# Nanobody contacts with a Flavobacterium DUF4878 domain-containing protein

Target, a DUF4878 domain-containing protein from Flavobacterium: MKKNYILILVFFILTLNSCSNSPQIKAESAVKDYLQENLNNPDSYCPISFSKVKTFSSGTNTSYSITHVYSLLNSDKDRVKMTVSFLLNTDFTLQEVELITINGDYGLM

Starting binder, a 124-residue nanobody (VHH): QVQLQESGGGLVQPGGSLRLSCAASGRTSSANGMGWFRQAPGKGREFVASINWSGSRTDYTDSVKGRFTISRDNAKNTMYLQMNNLKPEDTATYYCARGPYSLFRYYADLAGHWGQGTQVTVSS

A model of the two together, with the target as the first chain:
Amino acid sequence: MKKNYILILVFFILTLNSCSNSPQIKAESAVKDYLQENLNNPDSYCPISFSKVKTFSSGTNTSYSITHVYSLLNSDKDRVKMTVSFLLNTDFTLQEVELITINGDYGLM
Amino acid sequence: QVQLQESGGGLVQPGGSLRLSCAASGRTSSANGMGWFRQAPGKGREFVASINWSGSRTDYTDSVKGRFTISRDNAKNTMYLQMNNLKPEDTATYYCARGPYSLFRYYADLAGHWGQGTQVTVSS
Repeated sequence: MKKNYILILVFFILTLNSCSNSPQIKAESAVKDYLQENLNNPDSYCPISFSKVKTFSSGTNTSYSITHVYSLLNSDKDRVKMTVSFLLNTDFTLQEVELITINGDYGLM
Repeated sequence: QVQLQESGGGLVQPGGSLRLSCAASGRTSSANGMGWFRQAPGKGREFVASINWSGSRTDYTDSVKGRFTISRDNAKNTMYLQMNNLKPEDTATYYCARGPYSLFRYYADLAGHWGQGTQVTVSS
């Protein structure tokens, strides 16, 4: 009887994991992990939306771009809404972080 | 967990030079730049300089352009600020920070980790 439950559990785990391997899910997860590690106040992080991931290929290299909208508290305890573009390497490590807007105002570059 | 440690501060005469170092520990990412800020007594914290991961992009506040040079050595996970021709108005506590390069000039408090500071005093 225990062997049958193990087979059922392994099958259920395998079917769930196949849905989590898309470039979209990997890009969103990498961005969230980066923000958790690199924000000064990660407990204030509130995700709002992700764009559809864009895929770029040059020769054998693939890179990904995704835009994320989120909010967090600044040092004055004011909630600010960030729109940020993330560029990812082939292995979904972060390559670049580019501010687009804060509270709808374009960031300075 | 990211930790930043500044060193190289001290007392120097006007016209002198100092080199600040900021050693970072913890996980590295090519998405992270580093920057220097300073705070004089009774003033707010002011952006000084920033550098992206590769070193291909740098930014400086106007008052230090031509006198200060930011650099980094990614093998040592360390950033530097070479400060030449120091002036009394450069007197401050200098802080290093790590986070996205594009945020440092105006929005560093939204993303980043900070060191504890090193004192630079320029006086005769």

The site on the target includes a helix bearing Tyr34, Glu37 and Asn38, a stretch from Leu94 to Ile102 that is largely strand, and a patch around Asn74, Val80 and Met82. The nanobody meets it mainly through CDR1 and CDR3. Numbering is sequential along each chain and follows no antibody scheme. All structures and binding outcomes here come from computation, not experiment.

## CDR3 and CDR1

The P100Y/Y106F/D109Y variant, modelled with the target, is seemingly a weaker binder than the starting design. In the original CDR3, Pro100 rests on target Tyr34 and Val97, Tyr106 lies against Leu108, and Asp109 hydrogen-bonds to Ser75. The variant has no reliable placement, and the three mutations cannot be judged separately.

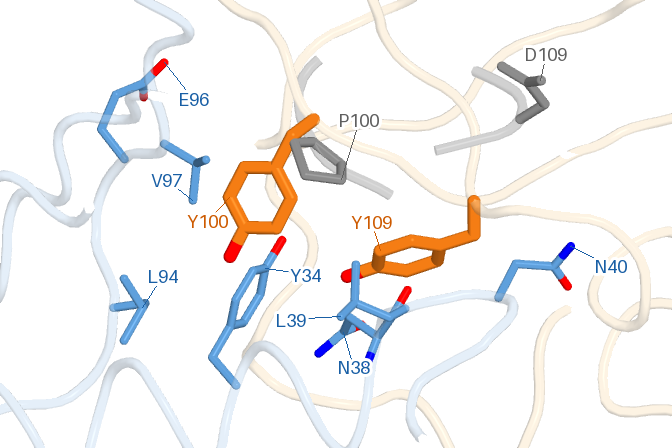
D109Y and P100Y overlaid on the earlier pose, with old side chains gray, new ones orange and target residues, including Tyr34 and Val97, blue. Here and below, any dashes link polar atoms that lie close in one sampled model; a bond that most other predictions lack is treated as absent in the text.

With S29L/N32T in CDR1, the binder is predicted to hold the target less avidly. Ser29 only grazes the target, whereas Asn32 hydrogen-bonds to target Tyr34 and Asn38. The shorter threonine may not reach those partners, but the new pose is uncertain and Leu29 could also be responsible.

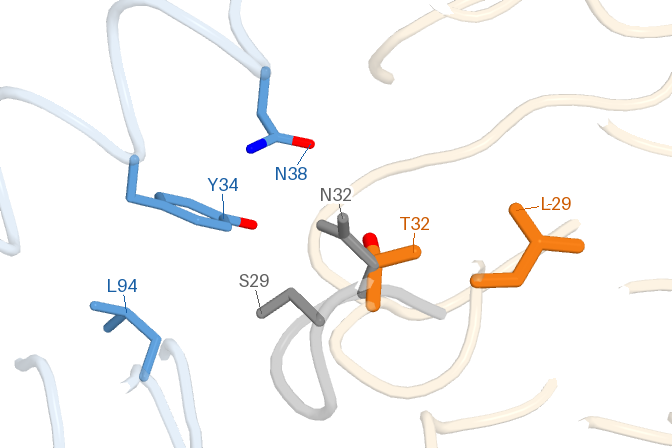
N32T and S29L superimposed on the earlier pose, with target Tyr34, Asn38 and Leu94.

The S30P variant is expected to bind the target worse. Ser30 in CDR1 hydrogen-bonds to the backbone of target Leu94. Proline has no hydroxyl for that bond and also constrains the loop, which may explain why no clear binding mode emerges.

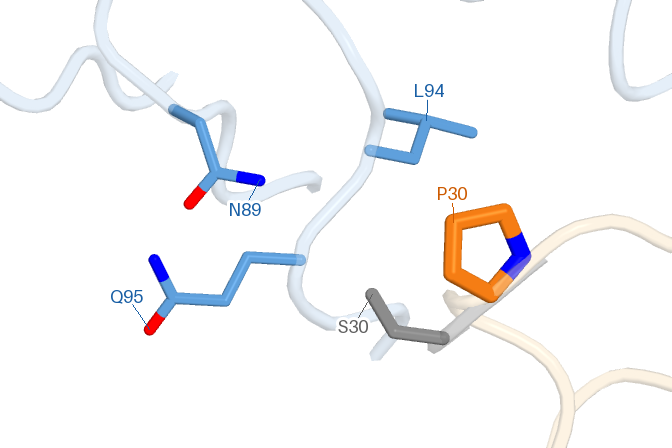
S30P with target Asn89, Leu94 and Gln95.

## The Val80 patch and the rim near Leu94 and Glu96

The L110K variant, set against the best design so far, is a weaker binder in the prediction. Leu110 in CDR3 nestles against target Leu72, Asn74, Val80 and Met82. Lysine brings a charge to this mostly nonpolar patch, probably at a cost in lost hydration, and the complex is poorly defined.

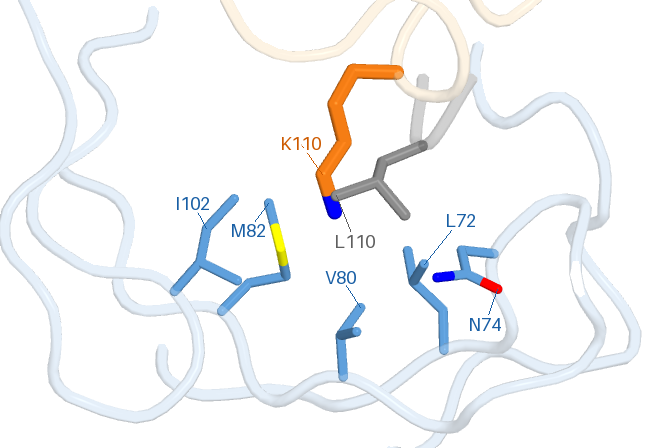
L110K overlaid on the earlier pose, with target Leu72, Asn74, Val80 and Met82.

The computed effect of R57K is to leave binding about as it was. Arg57 in CDR2 forms a salt bridge with target Glu96, while lysine keeps the charge but makes no lasting contact. The bridge therefore appears to contribute little, and the mutation is not kept.

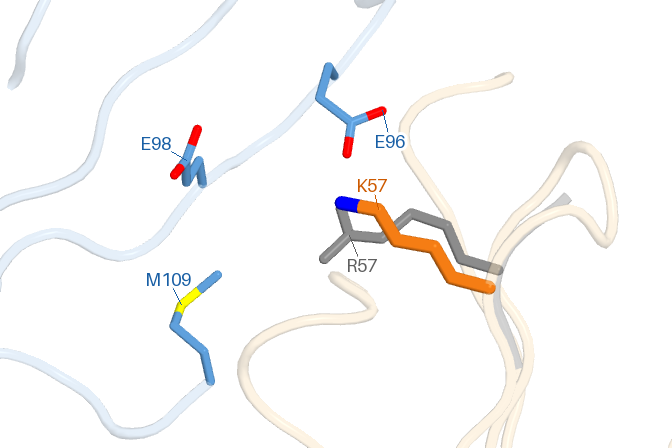
R57K with target Glu96, Glu98 and Met109.

Modelled in complex with the target, the L110R variant appears to be a weaker binder. Like lysine, arginine replaces leucine's nonpolar packing with a charged group and yields no dependable pose. Together, the two designs suggest that the Val80 patch disfavors positive charge.

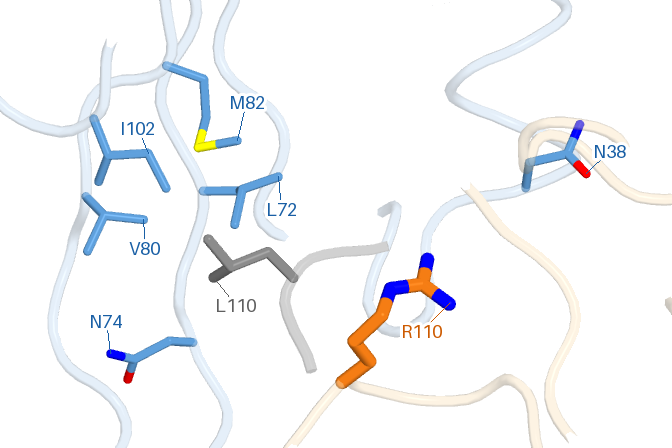
L110R placed on the earlier pose, with target Leu72, Val80, Met82 and Ile102.

With S30L, the model suggests that the binder grips the target less avidly, and its position becomes uncertain. Leucine lacks proline's backbone constraint but likewise cannot replace the serine's hydrogen bond to target Leu94. The missing hydroxyl is a plausible cause in both designs.

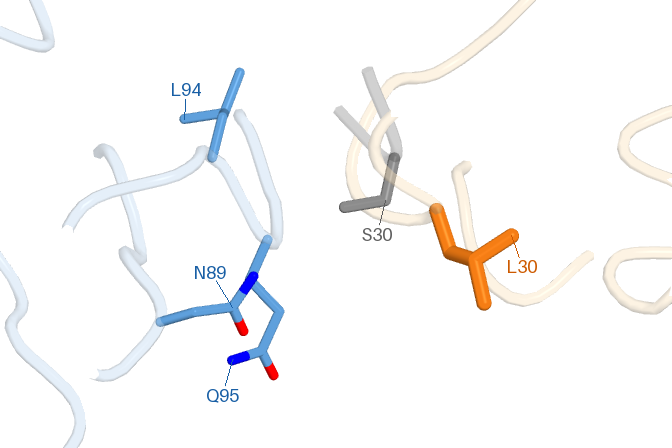
S30L with target Leu94 and Gln95.

## CDR3 between the helix and the strands

The G112Y variant is predicted to bind the target better. Gly112, near the end of CDR3, offers only a backbone hydrogen bond to target Asn38. Tyrosine instead packs against Tyr34, Asn38 and Leu39 and hydrogen-bonds to Tyr34, apparently covering helix surface that glycine leaves unused. Elsewhere, binder Ala31 and Trp53 gain contacts around target Gln95, while the Arg57 salt bridge and Pro100's contact with Tyr34 disappear. G112Y is carried forward.

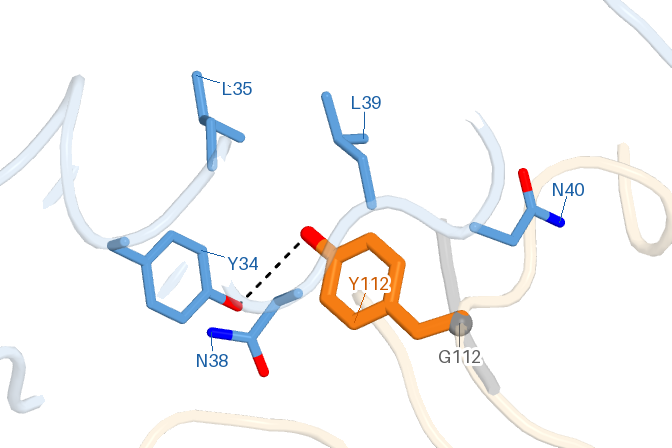
G112Y with target Tyr34, Asn38 and Leu39.

Against this new best design, the D109R variant is computed to be a much weaker binder. Asp109 hydrogen-bonds to both the side chain and the backbone of target Ser75. Arginine, a long, positively charged donor, probably cannot stand in for that compact acceptor, and no convincing pose results.

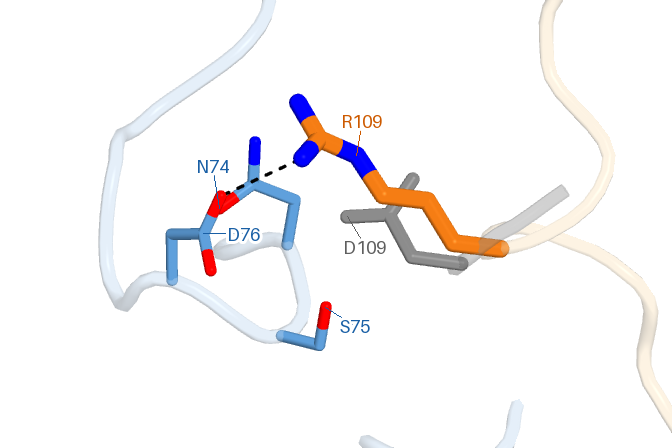
D109R with target Asn74, Ser75 and Asp76.

What S102I does, in the prediction, is reduce binding sharply. Binder Ser102 now only brushes target Glu98 and Leu99, so lost contacts hardly explain the result. A bulky, branched side chain may crowd CDR3 against the strand, although the variant's pose is too uncertain to show this.

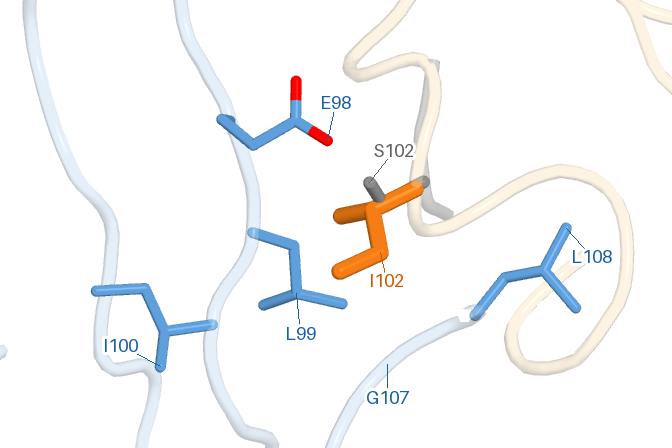
S102I superimposed on the earlier pose, with target Glu98, Leu99 and Leu108.

The D109T variant, as modelled with the target, is seemingly a weaker binder. Threonine is small and polar, yet the complex again fails to settle. Its hydroxyl may be a poor substitute for the carboxylate that pairs with target Ser75.

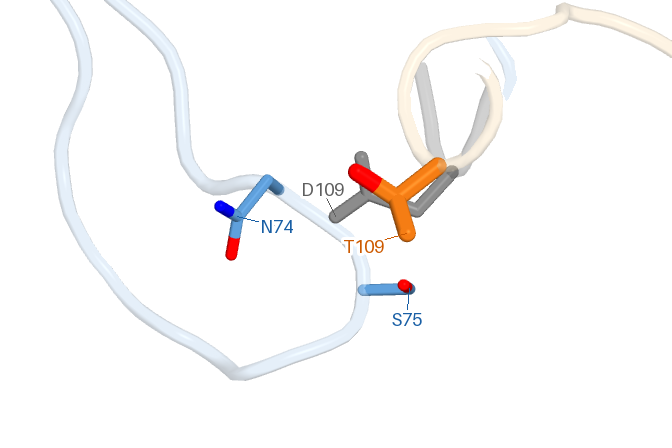
D109T with target Asn74 and Ser75.

With N32L/L103F/Y107L, the binder is expected to engage the target far less avidly. Leucine cannot make Asn32's hydrogen bonds to the target helix. The other mutations reshape the CDR3 side chains that meet target Leu99 and Ile102, respectively. Without a trustworthy pose, the loss cannot be assigned to any one of them.

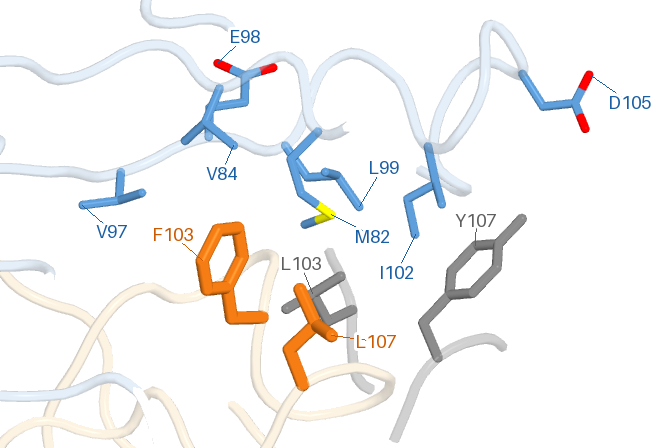
L103F and Y107L with target Val97, Leu99 and Ile102.

## The Val97 strand and its surroundings

The W53G/Y101F/L110Y variant binds the target better, according to the model. In CDR2, Gly53 gives up tryptophan's packing on target Gln95 and Glu96 but hydrogen-bonds to Glu96 through its backbone. Where Tyr101 had no stable contact, Phe101 lies against target Glu98 and forms a backbone hydrogen bond with Val97, as binder Ala31 now also does. Tyr110 covers target Leu72, Asn74, Val80 and Ile102, although binder Asp109 loses Ser75. Closer pairing with the strand may underlie the gain, but no mutation is tested alone. All three are carried forward.

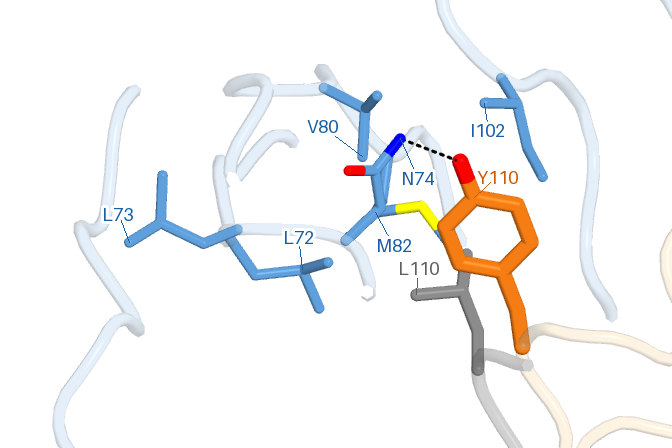
L110Y with target Leu72, Asn74, Val80 and Ile102.

Compared with that design, the F101R/Y107L/A111S variant is a far weaker binder in the calculation, with no well-defined pose. It removes the Phe101 ring from target Glu98 and the Tyr107 ring from Leu99, Ile102 and Gly107. It also alters Ala111, whose backbone bonds to target Asn40. Both designs containing Y107L fare badly, but always alongside other mutations.

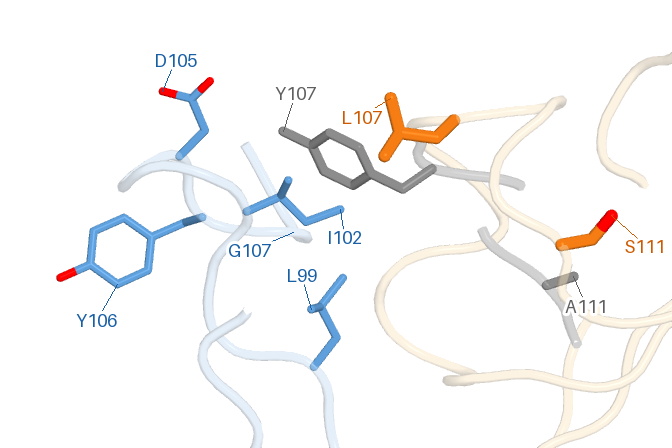
Y107L and A111S overlaid on the earlier pose, with target Leu99, Ile102 and Gly107.

The predicted effect of R27S/Y106W/Y110R is to reduce binding greatly. Serine cannot keep Arg27's salt bridge to target Glu37, tryptophan enlarges a residue that only skims target Gly107, and arginine again puts charge on the Val80 patch. The last fits the earlier results at position 110, though the unresolved pose leaves each contribution open.

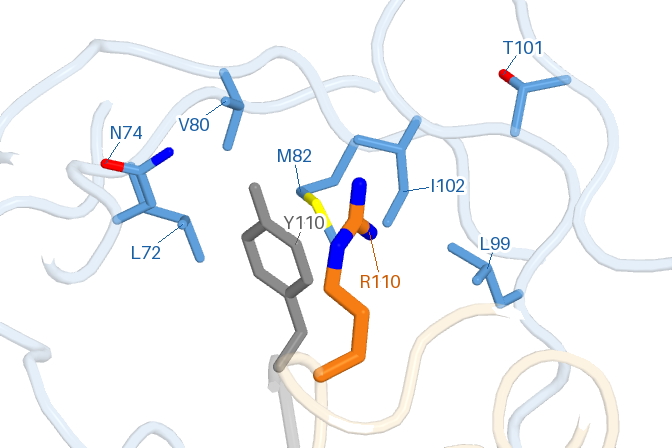
Y110R placed on the earlier pose, with target Leu72, Asn74, Val80 and Ile102.

## The base and middle of CDR3

The Y112H variant, modelled on the target, appears to be a much weaker binder. Histidine still packs against target Tyr34, Asn38 and Leu39, but hydrogen-bonds to the Asn38 backbone instead of Tyr34. Binder Phe101, Tyr107 and Ala111 also lose their links to target Val97, Leu99 and Asn40, respectively. Tyrosine may thus help position the whole loop.

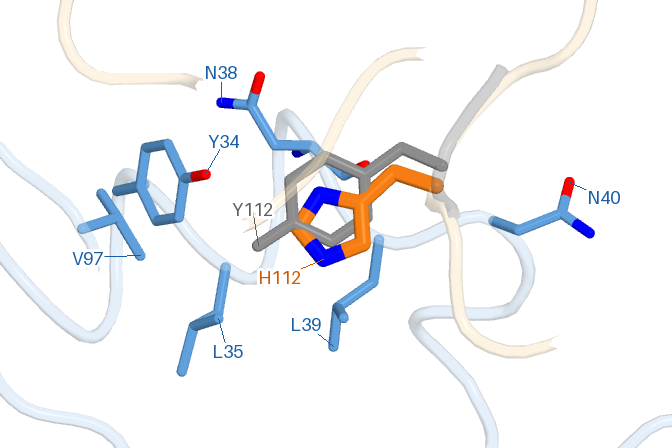
Y112H with target Tyr34, Asn38, Leu39 and Asn40.

With L103I/Y112N, the binder is predicted to attach less avidly. Ile103 loses leucine's contact with target Leu99, and Asn112 trades tyrosine's interactions for a hydrogen bond to the Asn38 backbone. Binder Phe101 gains packing on target Met82 and Val84, but both it and Ala31 lose their backbone bonds to Val97. Either mutation could be responsible, and the contacts do not explain why this drop is smaller than with histidine.

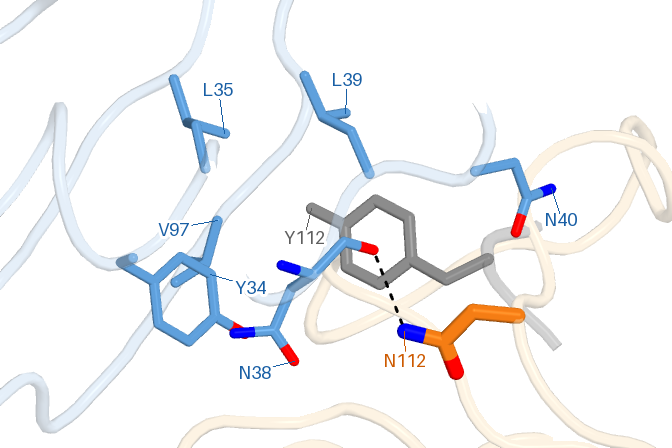
Y112N with target Tyr34, Asn38, Leu39 and Val97.

The R98S variant is computed to bind the target better. Arg98, at the start of CDR3, hydrogen-bonds to target Asn38, whereas serine makes no persistent contact. Binder Asn52 gains a hydrogen bond to target Glu96, while Tyr110 loses Leu72 and Ala111 loses Asn40. These contacts do not readily explain the gain, though a smaller residue may let the loop sit more comfortably. R98S is carried forward.

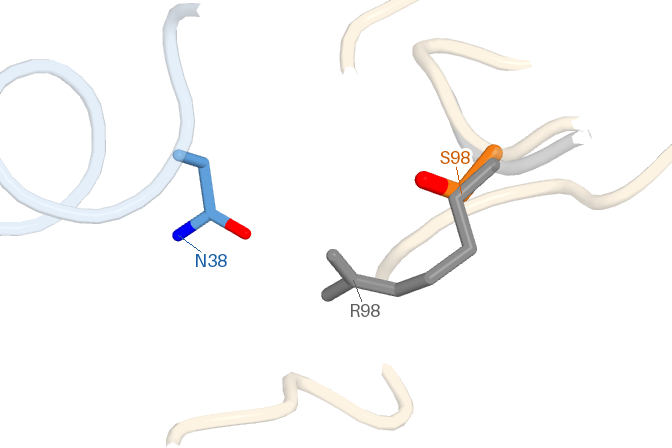
R98S with target Asn38.

The S102G/Y110L variant, set against the best design so far, is predicted to be a stronger binder. Gly102 gives up the hydrogen bond that serine now makes to target Glu98 and only lightly meets Leu99, Gly107 and Leu108. The restored Leu110 packs against target Asn74, Val80 and Met82, and binder Asp109 regains its bonds to Ser75, although a few contacts elsewhere lapse. Extra room at position 102 would fit the isoleucine result, but the two effects are not separated. Both mutations are kept.

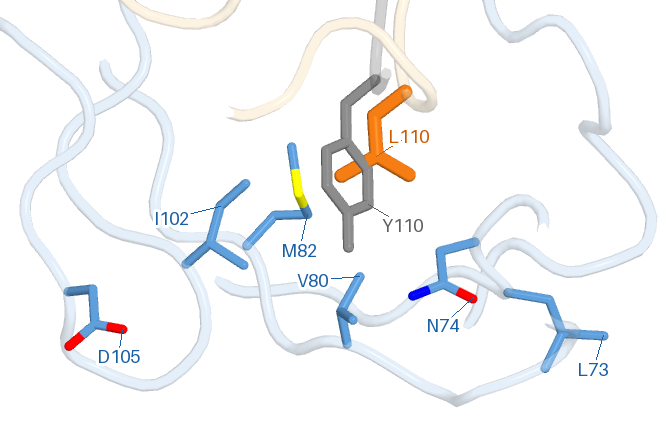
Y110L with target Asn74, Val80, Met82 and Ile102.

## The complete interface

The overall best design carries W53G/R98S/Y101F/S102G/G112Y relative to the start. It has a confidently modelled interface and is predicted to bind far better.

Final sequence: QVQLQESGGGLVQPGGSLRLSCAASGRTSSANGMGWFRQAPGKGREFVASINGSGSRTDYTDSVKGRFTISRDNAKNTMYLQMNNLKPEDTATYYCASGPFGLFRYYADLAYHWGQGTQVTVSS

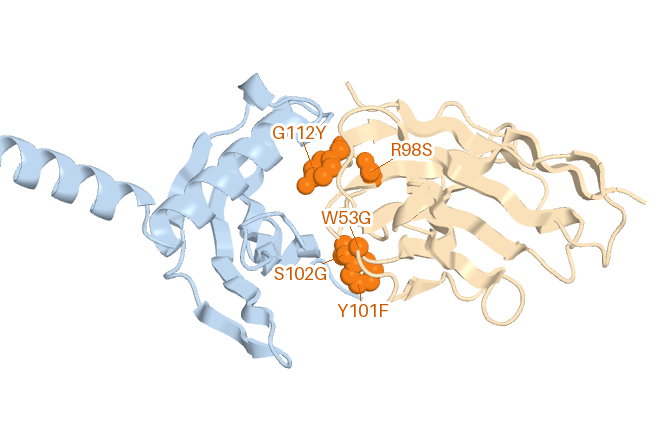
The whole final complex, with the target pale blue, the binder pale orange and side chains that differ from the start as orange spheres.

At the target helix, the predictions favor tyrosine at binder position 112, where it combines packing with a hydrogen bond to Tyr34. Asn32 bonds to the same helix and Arg27 pairs with Glu37, although neither is tested alone. Along the target strand, the favored design uses the backbones of Ala31 and Phe101 to bond with Val97 and Leu99, while Leu103 and Tyr107 cover target Leu99 and Ile102. Small residues at binder positions 53, 98 and 102 accompany this arrangement, with only Ser98 shown to help by itself.

At the Val80 patch, the predictions favor an uncharged, hydrophobic residue at binder position 110, with Asp109 beside it to meet target Ser75. They also favor keeping Ser30, and are indifferent between arginine and lysine at 57. They argue against positive charge at 109 or 110, threonine at 109, isoleucine at 102, proline or leucine at 30, and histidine in place of Tyr112.